# Editing a minibinder against a bifunctional nuclease family protein

A phenylalanine ends the target chain, offering a large aromatic ring for a binder to surround. The target is a bifunctional nuclease family protein, and its partner here is a three-helix, 65-residue minibinder. Every structure and outcome below is a computed prediction, not an experimental measurement.

Target sequence: MLTVEVVGIRLELPANQPVLILRHQESARYLPLWIGTSEAAAISIALEGIAAPRPLTHDLLADVIKDLGATLASVSISELTDGVFFALLNFTSHDAISARPSDAVALAIRCGVPIFVNPEVMDAAGMEFSDTDDDSEEDEQEQLEQFRAFLEEINPEDF

Starting binder: RFREYLEEFKEAIKEGDREGMREAARNFIAAAKEFIRENGDDNEALREAYRLAELFRLLAELFLR

Predicted starting complex, target first:
Amino acid sequence: MLTVEVVGIRLELPANQPVLILRHQESARYLPLWIGTSEAAAISIALEGIAAPRPLTHDLLADVIKDLGATLASVSISELTDGVFFALLNFTSHDAISARPSDAVALAIRCGVPIFVNPEVMDAAGMEFSDTDDDSEEDEQEQLEQFRAFLEEINPEDF
Amino acid sequence: RFREYLEEFKEAIKEGDREGMREAARNFIAAAKEFIRENGDDNEALREAYRLAELFRLLAELFLR
């Protein structure tokens, strides 16, 4: 199992689809996971350390696990089958529970536990961030133009 | 600069103040649009503005939907 760090959430243009970025530093690879907007927001809240006046769903889930006497030890992105990623919640004294990767990561951040990726999943869907150096300048300029276009088009009234 | 609006948004979340959340997001968007009109070569500021706009959109989906 590979230990990964959460880089963060990116919105993939033009559809603004959220992408969770998990990085394995030792192999210079990252795993992109396309997830839902609500799940991405839950992860971003945990990453930013934002406190709500009442527990949100993933906060409540972490509280329930603790209050029922279970201990989350880690989460793992365990399988990629037919384009679907599967995760496991790994407990110290209970059988693992299947989860969506987005929910597993949201819990892992809140509980302060490691996130693992199966090497086979990383081999199948991982990307190398050092192999794009020559294309990265053109990709960077194209990305910056997309950033400007996005910022010019958003409407304050939509909030 | 732009992060000030994020801190206002975070305080509004903590207090459950939905109108405060909207105001912080609107103020950030207005400031970001003004920055783009000034046509600076500050690519780092552009990346920062974009990342904060991403974050505001995600948080608005969760709290202001």
């Amino acid at each position: 199992m590979l230990t990964v760090e959460v880089v963060g959430i990116r919105l993939e243009l033009p559809a603004n689809q959220p992408v969770l970025i998990l990085r394995h530093q030792e192999s210079a690879r990252y795993l992109p996971l396309w997830i839902g907007t609500s799940e991405a927001a839950a992860i971003s809240i945990a990453l930013e350390g934002i406190a709500a006046p009442r527990p949100l769903t993933h906060d409540l889930l972490a509280d329930v696990i603790k209050d029922l006497g279970a201990t989350l030890a880690s989460v793992s992105i365990s399988e990629l089958t037919d384009g679907v990623f599967f995760a496991l919640l790994n407990f110290t004294s209970h059988d693992a529970i299947s989860a969506r990767p987005s929910d597993a990561v949201a819990l892992a951040i809140r509980c302060g536990v490691p996130i693992f990726v199966n090497p086979e999943v990383m081999d199948a869907a991982g990307m190398e961030f050092s192999d794009t150096d020559d294309d990265s300048e053109e990709d960077e300029q194209e990305q910056l133009e997309q950033f400007r276009a996005f910022l010019e088009e958003i409407n304050p009234e939509d909030f | 600069r732009f992060r000030e609006y994020l801190e206002e948004f975070k305080e509004a979340i903590k207090e459950g103040d939905r109108e405060g959340m909207r105001e912080a997001a609107r103020n950030f968007i207005a400031a970001a649009k003004e920055f783009i009109r000034e046509n600076g070569d500050d690519n780092e500021a552009l990346r920062e503005a974009y990342r904060l706009a991403e974050l505001f959109r995600l948080l608005a989906e969760l709290f202001l939907r």

Each design edits the current lead, the best binder so far.

## 1. Positions 43 and 54

Does changing asparagine 43 to methionine and glutamate 54 to leucine reduce affinity? No, predicted affinity seems steady, so the starting binder stays. On helix 3, Met43 reaches the target's Glu140 and Gln143. Leu54 gains nonpolar contacts but cannot hydrogen-bond to the target's Leu11 backbone, so gains and losses may cancel.

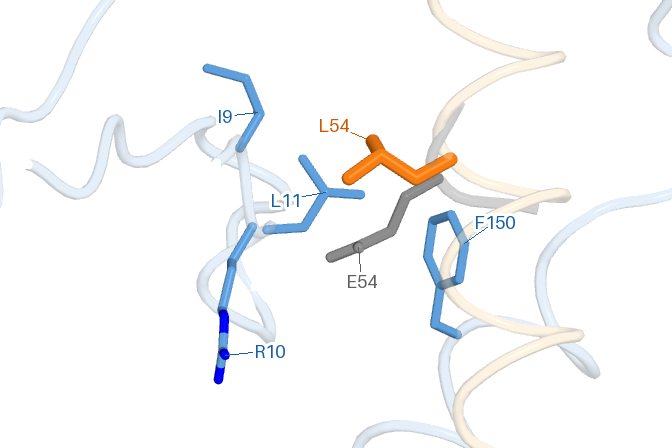
Glutamate 54 (old side chain, gray) to leucine (new, orange), with target Ile9, Arg10, Leu11 and Phe150 (blue). Throughout, dashed lines are the polar contacts of just the one model drawn; a bond that most other predictions lack is treated as absent in the text.

## 2. Position 14

Is lysine 14 to glutamine affinity-enhancing, affinity-reducing or neutral? Enhancing, by prediction, and it is kept. On helix 1, lysine only grazes the target's Ala51 and Pro53. Glutamine's amide hydrogen-bonds to the Ala51 backbone, plausibly anchoring that loop.

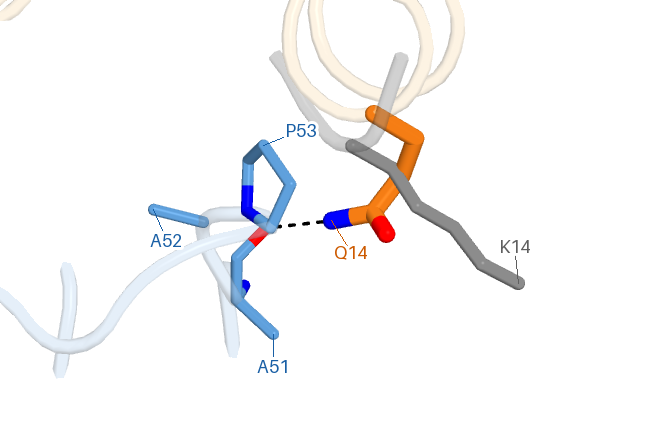
Lysine 14 to glutamine, beside target Ala51, Ala52 and Pro53.

## 3. Position 53

Does alanine 53 to leucine make a better binder? No, a worse one in the model, so it is dropped. Leucine extends from helix 3 to the target's Phe147 and Phe150, while binder Lys33 shifts a backbone hydrogen bond from target Glu152 to Leu151. These contacts do not clearly explain the decline.

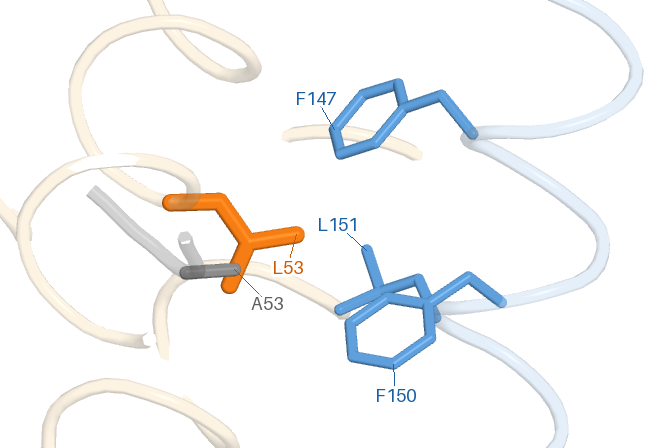
Alanine 53 to leucine, near target Phe147, Phe150 and Leu151.

## 4. Position 40

Does glycine 40 to alanine do anything to binding at all? Yes, it weakens predicted binding and is set aside. This loop glycine hydrogen-bonds through its backbone to the target's Arg148. Alanine may restrict the loop in this setting, but the complex is too uncertain to tell.

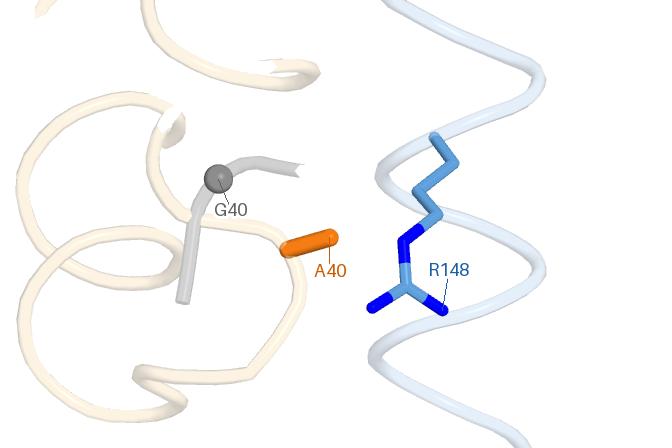
Glycine 40 to alanine, beside target Arg148.

## 5. Positions 54, 55, 58 and 62

Do glutamate 54 to lysine, leucine 55 to isoleucine, leucine 58 to histidine and leucine 62 to tyrosine reduce affinity? Yes, predicted affinity falls sharply, and the current lead stands. No reliable bound arrangement emerges. Lysine might repel the target's Arg10, while histidine and tyrosine might fit poorly around its nonpolar Ala41.

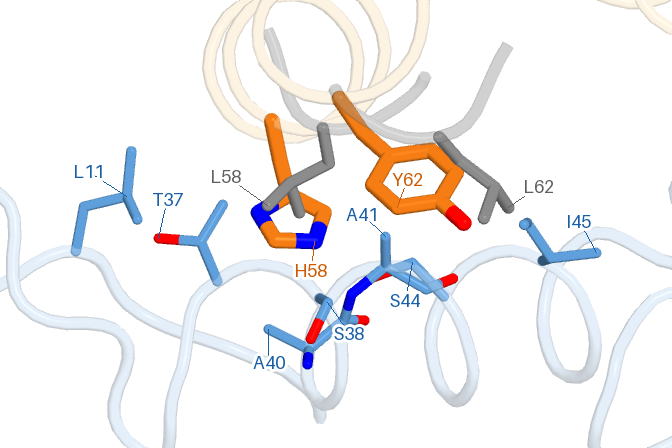
Leucine 58 to histidine and leucine 62 to tyrosine, near target Ala40, Ala41 and Ile45.

## 6. Positions 51, 54 and 63

How would you classify arginine 51 to alanine, glutamate 54 to histidine and phenylalanine 63 to leucine? Strongly affinity-reducing, by prediction, so none is kept. The original residues touch the target's Arg10, Leu11, Ala52 and Leu56. Disturbing them together may loosen helix 3, although the new binder cannot be placed reliably.

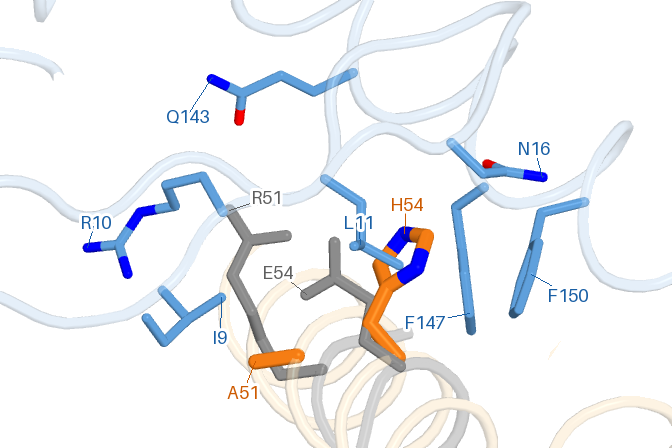
Glutamate 54 to histidine and arginine 51 to alanine, near target Arg10 and Leu11.

## 7. Position 61

Does glutamate 61 to tyrosine make a better binder? Yes, it is predicted to, and this becomes the current lead. Near the end of helix 3, glutamate touches only the target's Thr37. Tyrosine also covers neighboring Ser38, suggesting that a broad ring suits this surface.

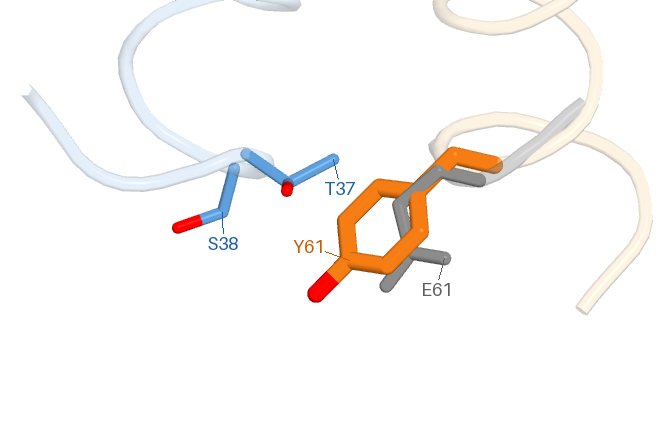
Glutamate 61 to tyrosine, beside target Thr37 and Ser38.

## 8. Positions 29, 61 and 62

Do isoleucine 29 to threonine, tyrosine 61 to phenylalanine and leucine 62 to valine affect binding at all? Not really: predicted binding is similar, and the current lead stays. The smaller Thr29 loses target Phe159, and Val62 retains only target Ile45. Phe61 preserves tyrosine's contacts, hinting that the hydroxyl is dispensable.

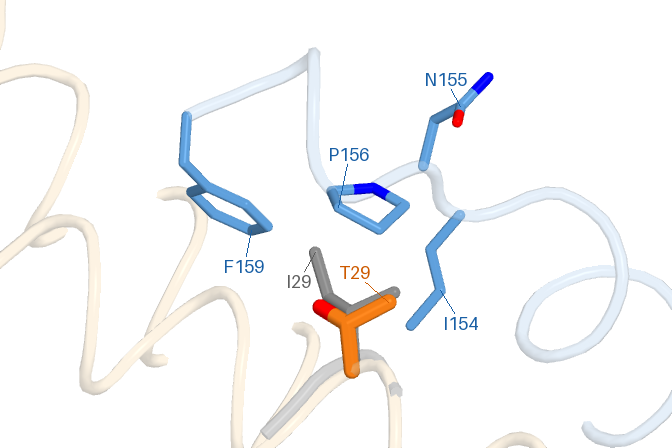
Isoleucine 29 to threonine, near target Ile154, Pro156 and Phe159.

## 9. Positions 13, 57 and 61

Do isoleucine 13 to tryptophan, arginine 57 to leucine and tyrosine 61 to lysine reduce affinity? Yes, modelled affinity drops steeply, and they are discarded. Trp13 meets target Ala52 and Pro53, and Leu57 adds target Ile154, but Lys61 makes scant contact. Losing the ring is a plausible cause, though not isolated.

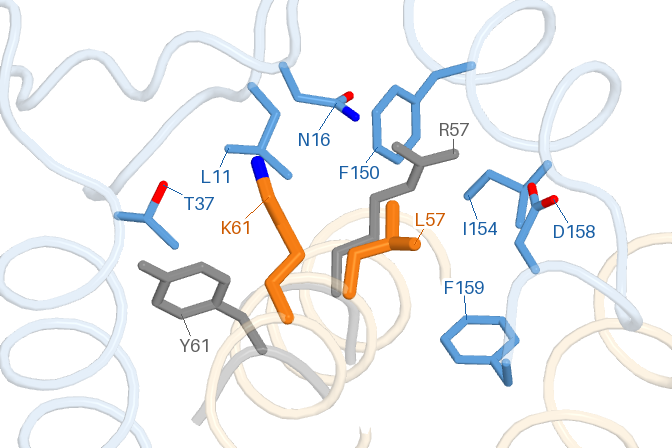
Arginine 57 to leucine and tyrosine 61 to lysine, near target Leu11, Thr37 and Phe150.

## 10. Positions 36 and 41

Is isoleucine 36 to valine with aspartate 41 to glycine enhancing, reducing or neutral? Predicted affinity is enhanced, and both carry forward. On helix 2, Val36 keeps the target's Leu151 and Glu152 and adds Arg148. Neither residue at loop position 41 contacts the target consistently, so any benefit from glycine may come through flexibility.

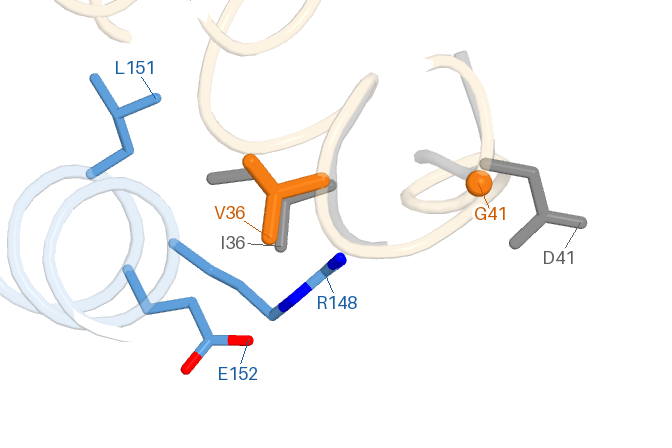
Isoleucine 36 to valine and aspartate 41 to glycine, with target Arg148, Leu151 and Glu152.

## 11. Position 50

Does tyrosine 50 to tryptophan make a better binder? No, a far worse one by prediction, so tyrosine stays. Tryptophan lies against the target's Gln143, Leu144 and Phe147, giving up Leu13, Phe150 and a hydrogen bond to the Leu11 backbone. Losing this bridge from target helix to strand may be the cost.

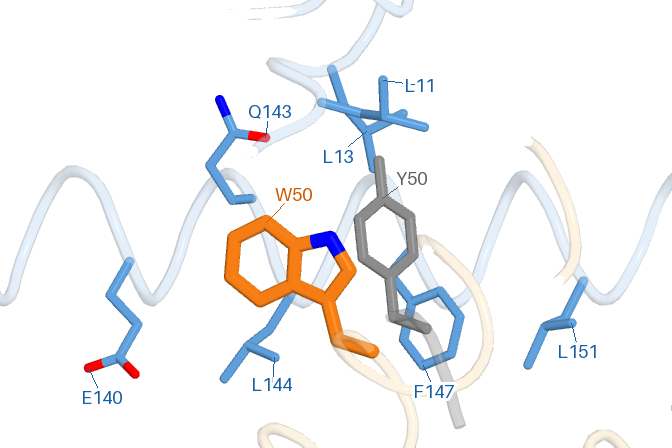
Tyrosine 50 to tryptophan, among target Leu11, Leu13, Gln143 and Phe147.

## 12. Positions 32, 43, 53 and 62

Do alanine 32 to leucine, asparagine 43 to proline, alanine 53 to leucine and leucine 62 to alanine change binding? Yes, they strengthen predicted binding, and all are kept. Where alanines hardly reached, Leu32 meets target Leu151 and Leu53 meets target Phe147 and Phe150. Pro43 and Ala62 largely withdraw from contact. Leu53 was unfavorable alone, so its value seems to depend on its surroundings.

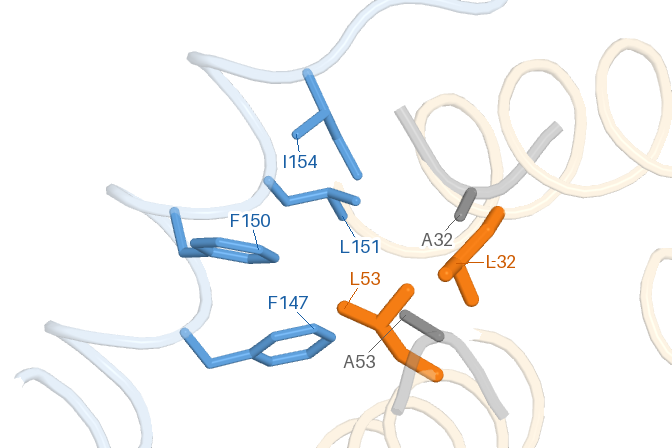
Alanines 32 and 53 to leucine, near target Phe147, Phe150 and Leu151.

## 13. Positions 40, 50 and 57

Do glycine 40 to alanine, tyrosine 50 to tryptophan and arginine 57 to leucine reduce affinity? No, predicted affinity rises, and all join the current lead, although each appeared in an earlier losing design. Hydrogen bonds to target Arg148, Leu11, Gln143 and Asn16 disappear. However, Trp50 now reaches target Leu13, and Leu57 suits the target's nonpolar Leu11 and Phe150. This packing may preserve the bridge from helix to strand.

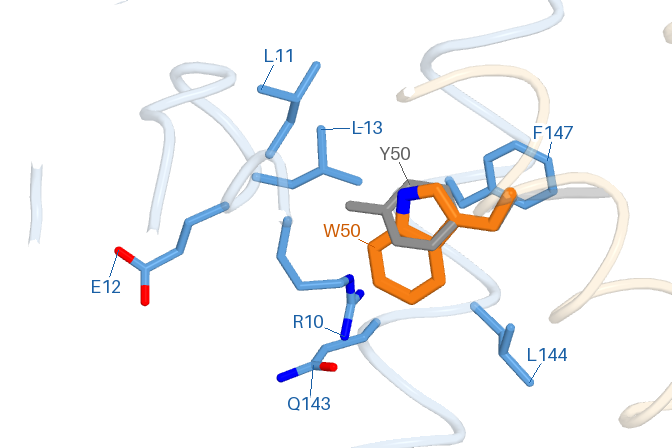
Tyrosine 50 to tryptophan, among target Leu13, Gln143, Leu144 and Phe147.

## 14. Positions 50, 53, 62 and 64

How would you classify tryptophan 50 to tyrosine, leucine 53 to tyrosine, alanine 62 to valine and leucine 64 to isoleucine? Affinity-reducing in the model, so the current lead holds. Tyr50 regains its bond to target Leu11 and Val62 touches target Ile45, while position 64 stays peripheral. Tyr53 loses target Phe150 and Leu151, perhaps outweighing those gains.

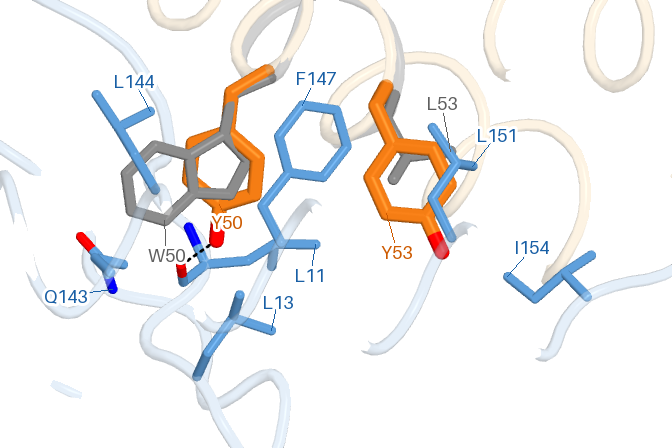
Tryptophan 50 and leucine 53 to tyrosine, near target Leu11, Phe147 and Ile154.

## 15. Positions 51 and 55

Do arginine 51 to glutamate and leucine 55 to asparagine make a better binder? No, a much worse one is predicted, and neither is kept. Removing a positive charge beside target Arg10 looks sensible, yet Glu51 scarcely reaches it and binder Glu54 loses its salt bridge there. Asn55 hydrogen-bonds to target Glu48, possibly a poor exchange for leucine's packing.

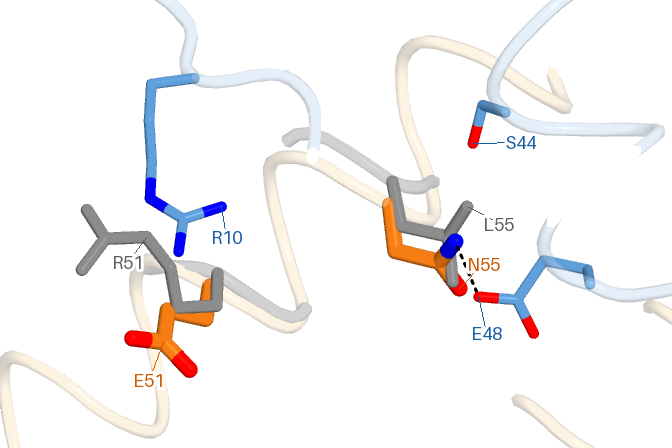
Arginine 51 to glutamate and leucine 55 to asparagine, near target Arg10, Ser44 and Glu48.

## 16. Positions 25 and 55

Do alanine 25 to glutamine and leucine 55 to phenylalanine do anything to binding? Yes, they greatly weaken predicted binding and are dropped. Phe55 adds target Ser44 and Ile50, and Gln25 still touches target Phe159. However, binder Arg22 loses its packing on Phe159, and binder Gln14 and Arg26 lose hydrogen bonds. The added bulk may displace these partners.

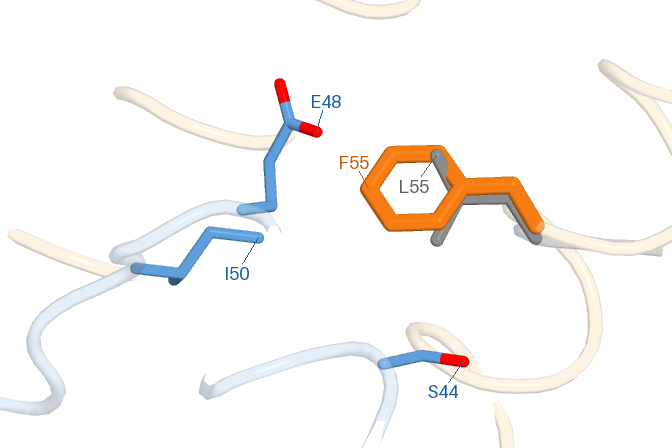
Leucine 55 to phenylalanine, beside target Ser44, Glu48 and Ile50.

## 17. Positions 13, 49 and 54

Do isoleucine 13 to glutamate, alanine 49 to histidine and glutamate 54 to aspartate reduce affinity? Yes, computed affinity falls markedly, leaving the current lead unchanged. Without a dependable complex, explanations are tentative. Ile13 hardly touches the target, but histidine may crowd target Phe147, and the shorter aspartate may miss glutamate's bonds to target Arg10 and Leu11.

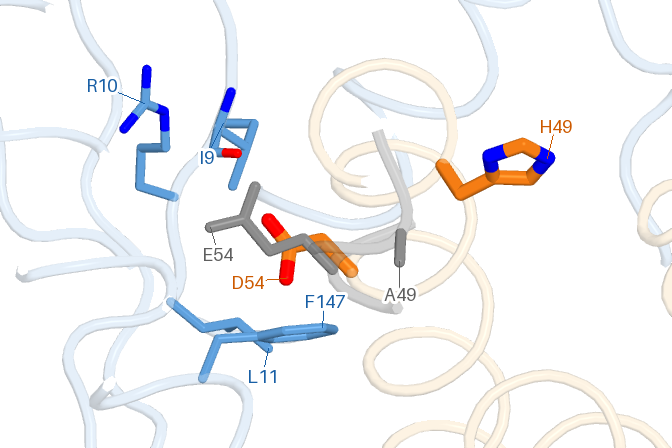
Glutamate 54 to aspartate and alanine 49 to histidine, near target Arg10, Leu11 and Phe147.

## What this target wants

Design 13 is the best overall, with far better predicted binding than the start. It accumulates the edits of designs 2, 7, 10, 12 and 13.

Final binder: RFREYLEEFKEAIQEGDREGMREAARNFIAALKEFVRENAGDPEALREAWRLLELFLLLAYAFLR

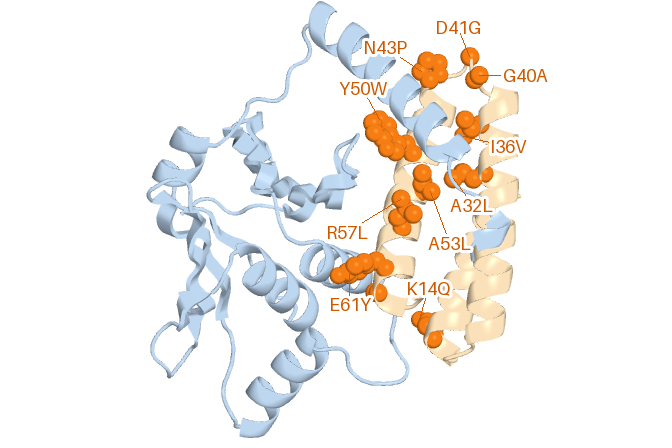
The final complex, with the target pale blue, the binder pale orange and side chains that differ from the start as orange spheres.

The predictions favor a nonpolar binder face of Leu32, Val36, Trp50, Leu53 and Leu57 over the target's Phe147, Phe150 and Leu151. Binder Ala25, Ile29 and Phe56, with Arg22 and Arg26, surround the terminal Phe159. Binder Leu58, Leu59 and Phe63 cover the hydrophobic patch around target Ala41 and Ile45.

Single edits support glutamine at binder position 14, bonding to the target's Ala51 backbone, and an aromatic ring at 61, over target Thr37 and Ser38. Binder Lys10, Arg37, Arg47 and Glu54 add salt bridges to target Glu48, Glu152, Glu140 and Arg10, respectively.

The predictions disfavor replacing binder Leu55, or placing lysine, histidine or aspartate at 54, although these edits always came with others. Ala40, Trp50 and Leu53 are favored only in combination, so avoid carrying them into another binder without their surroundings.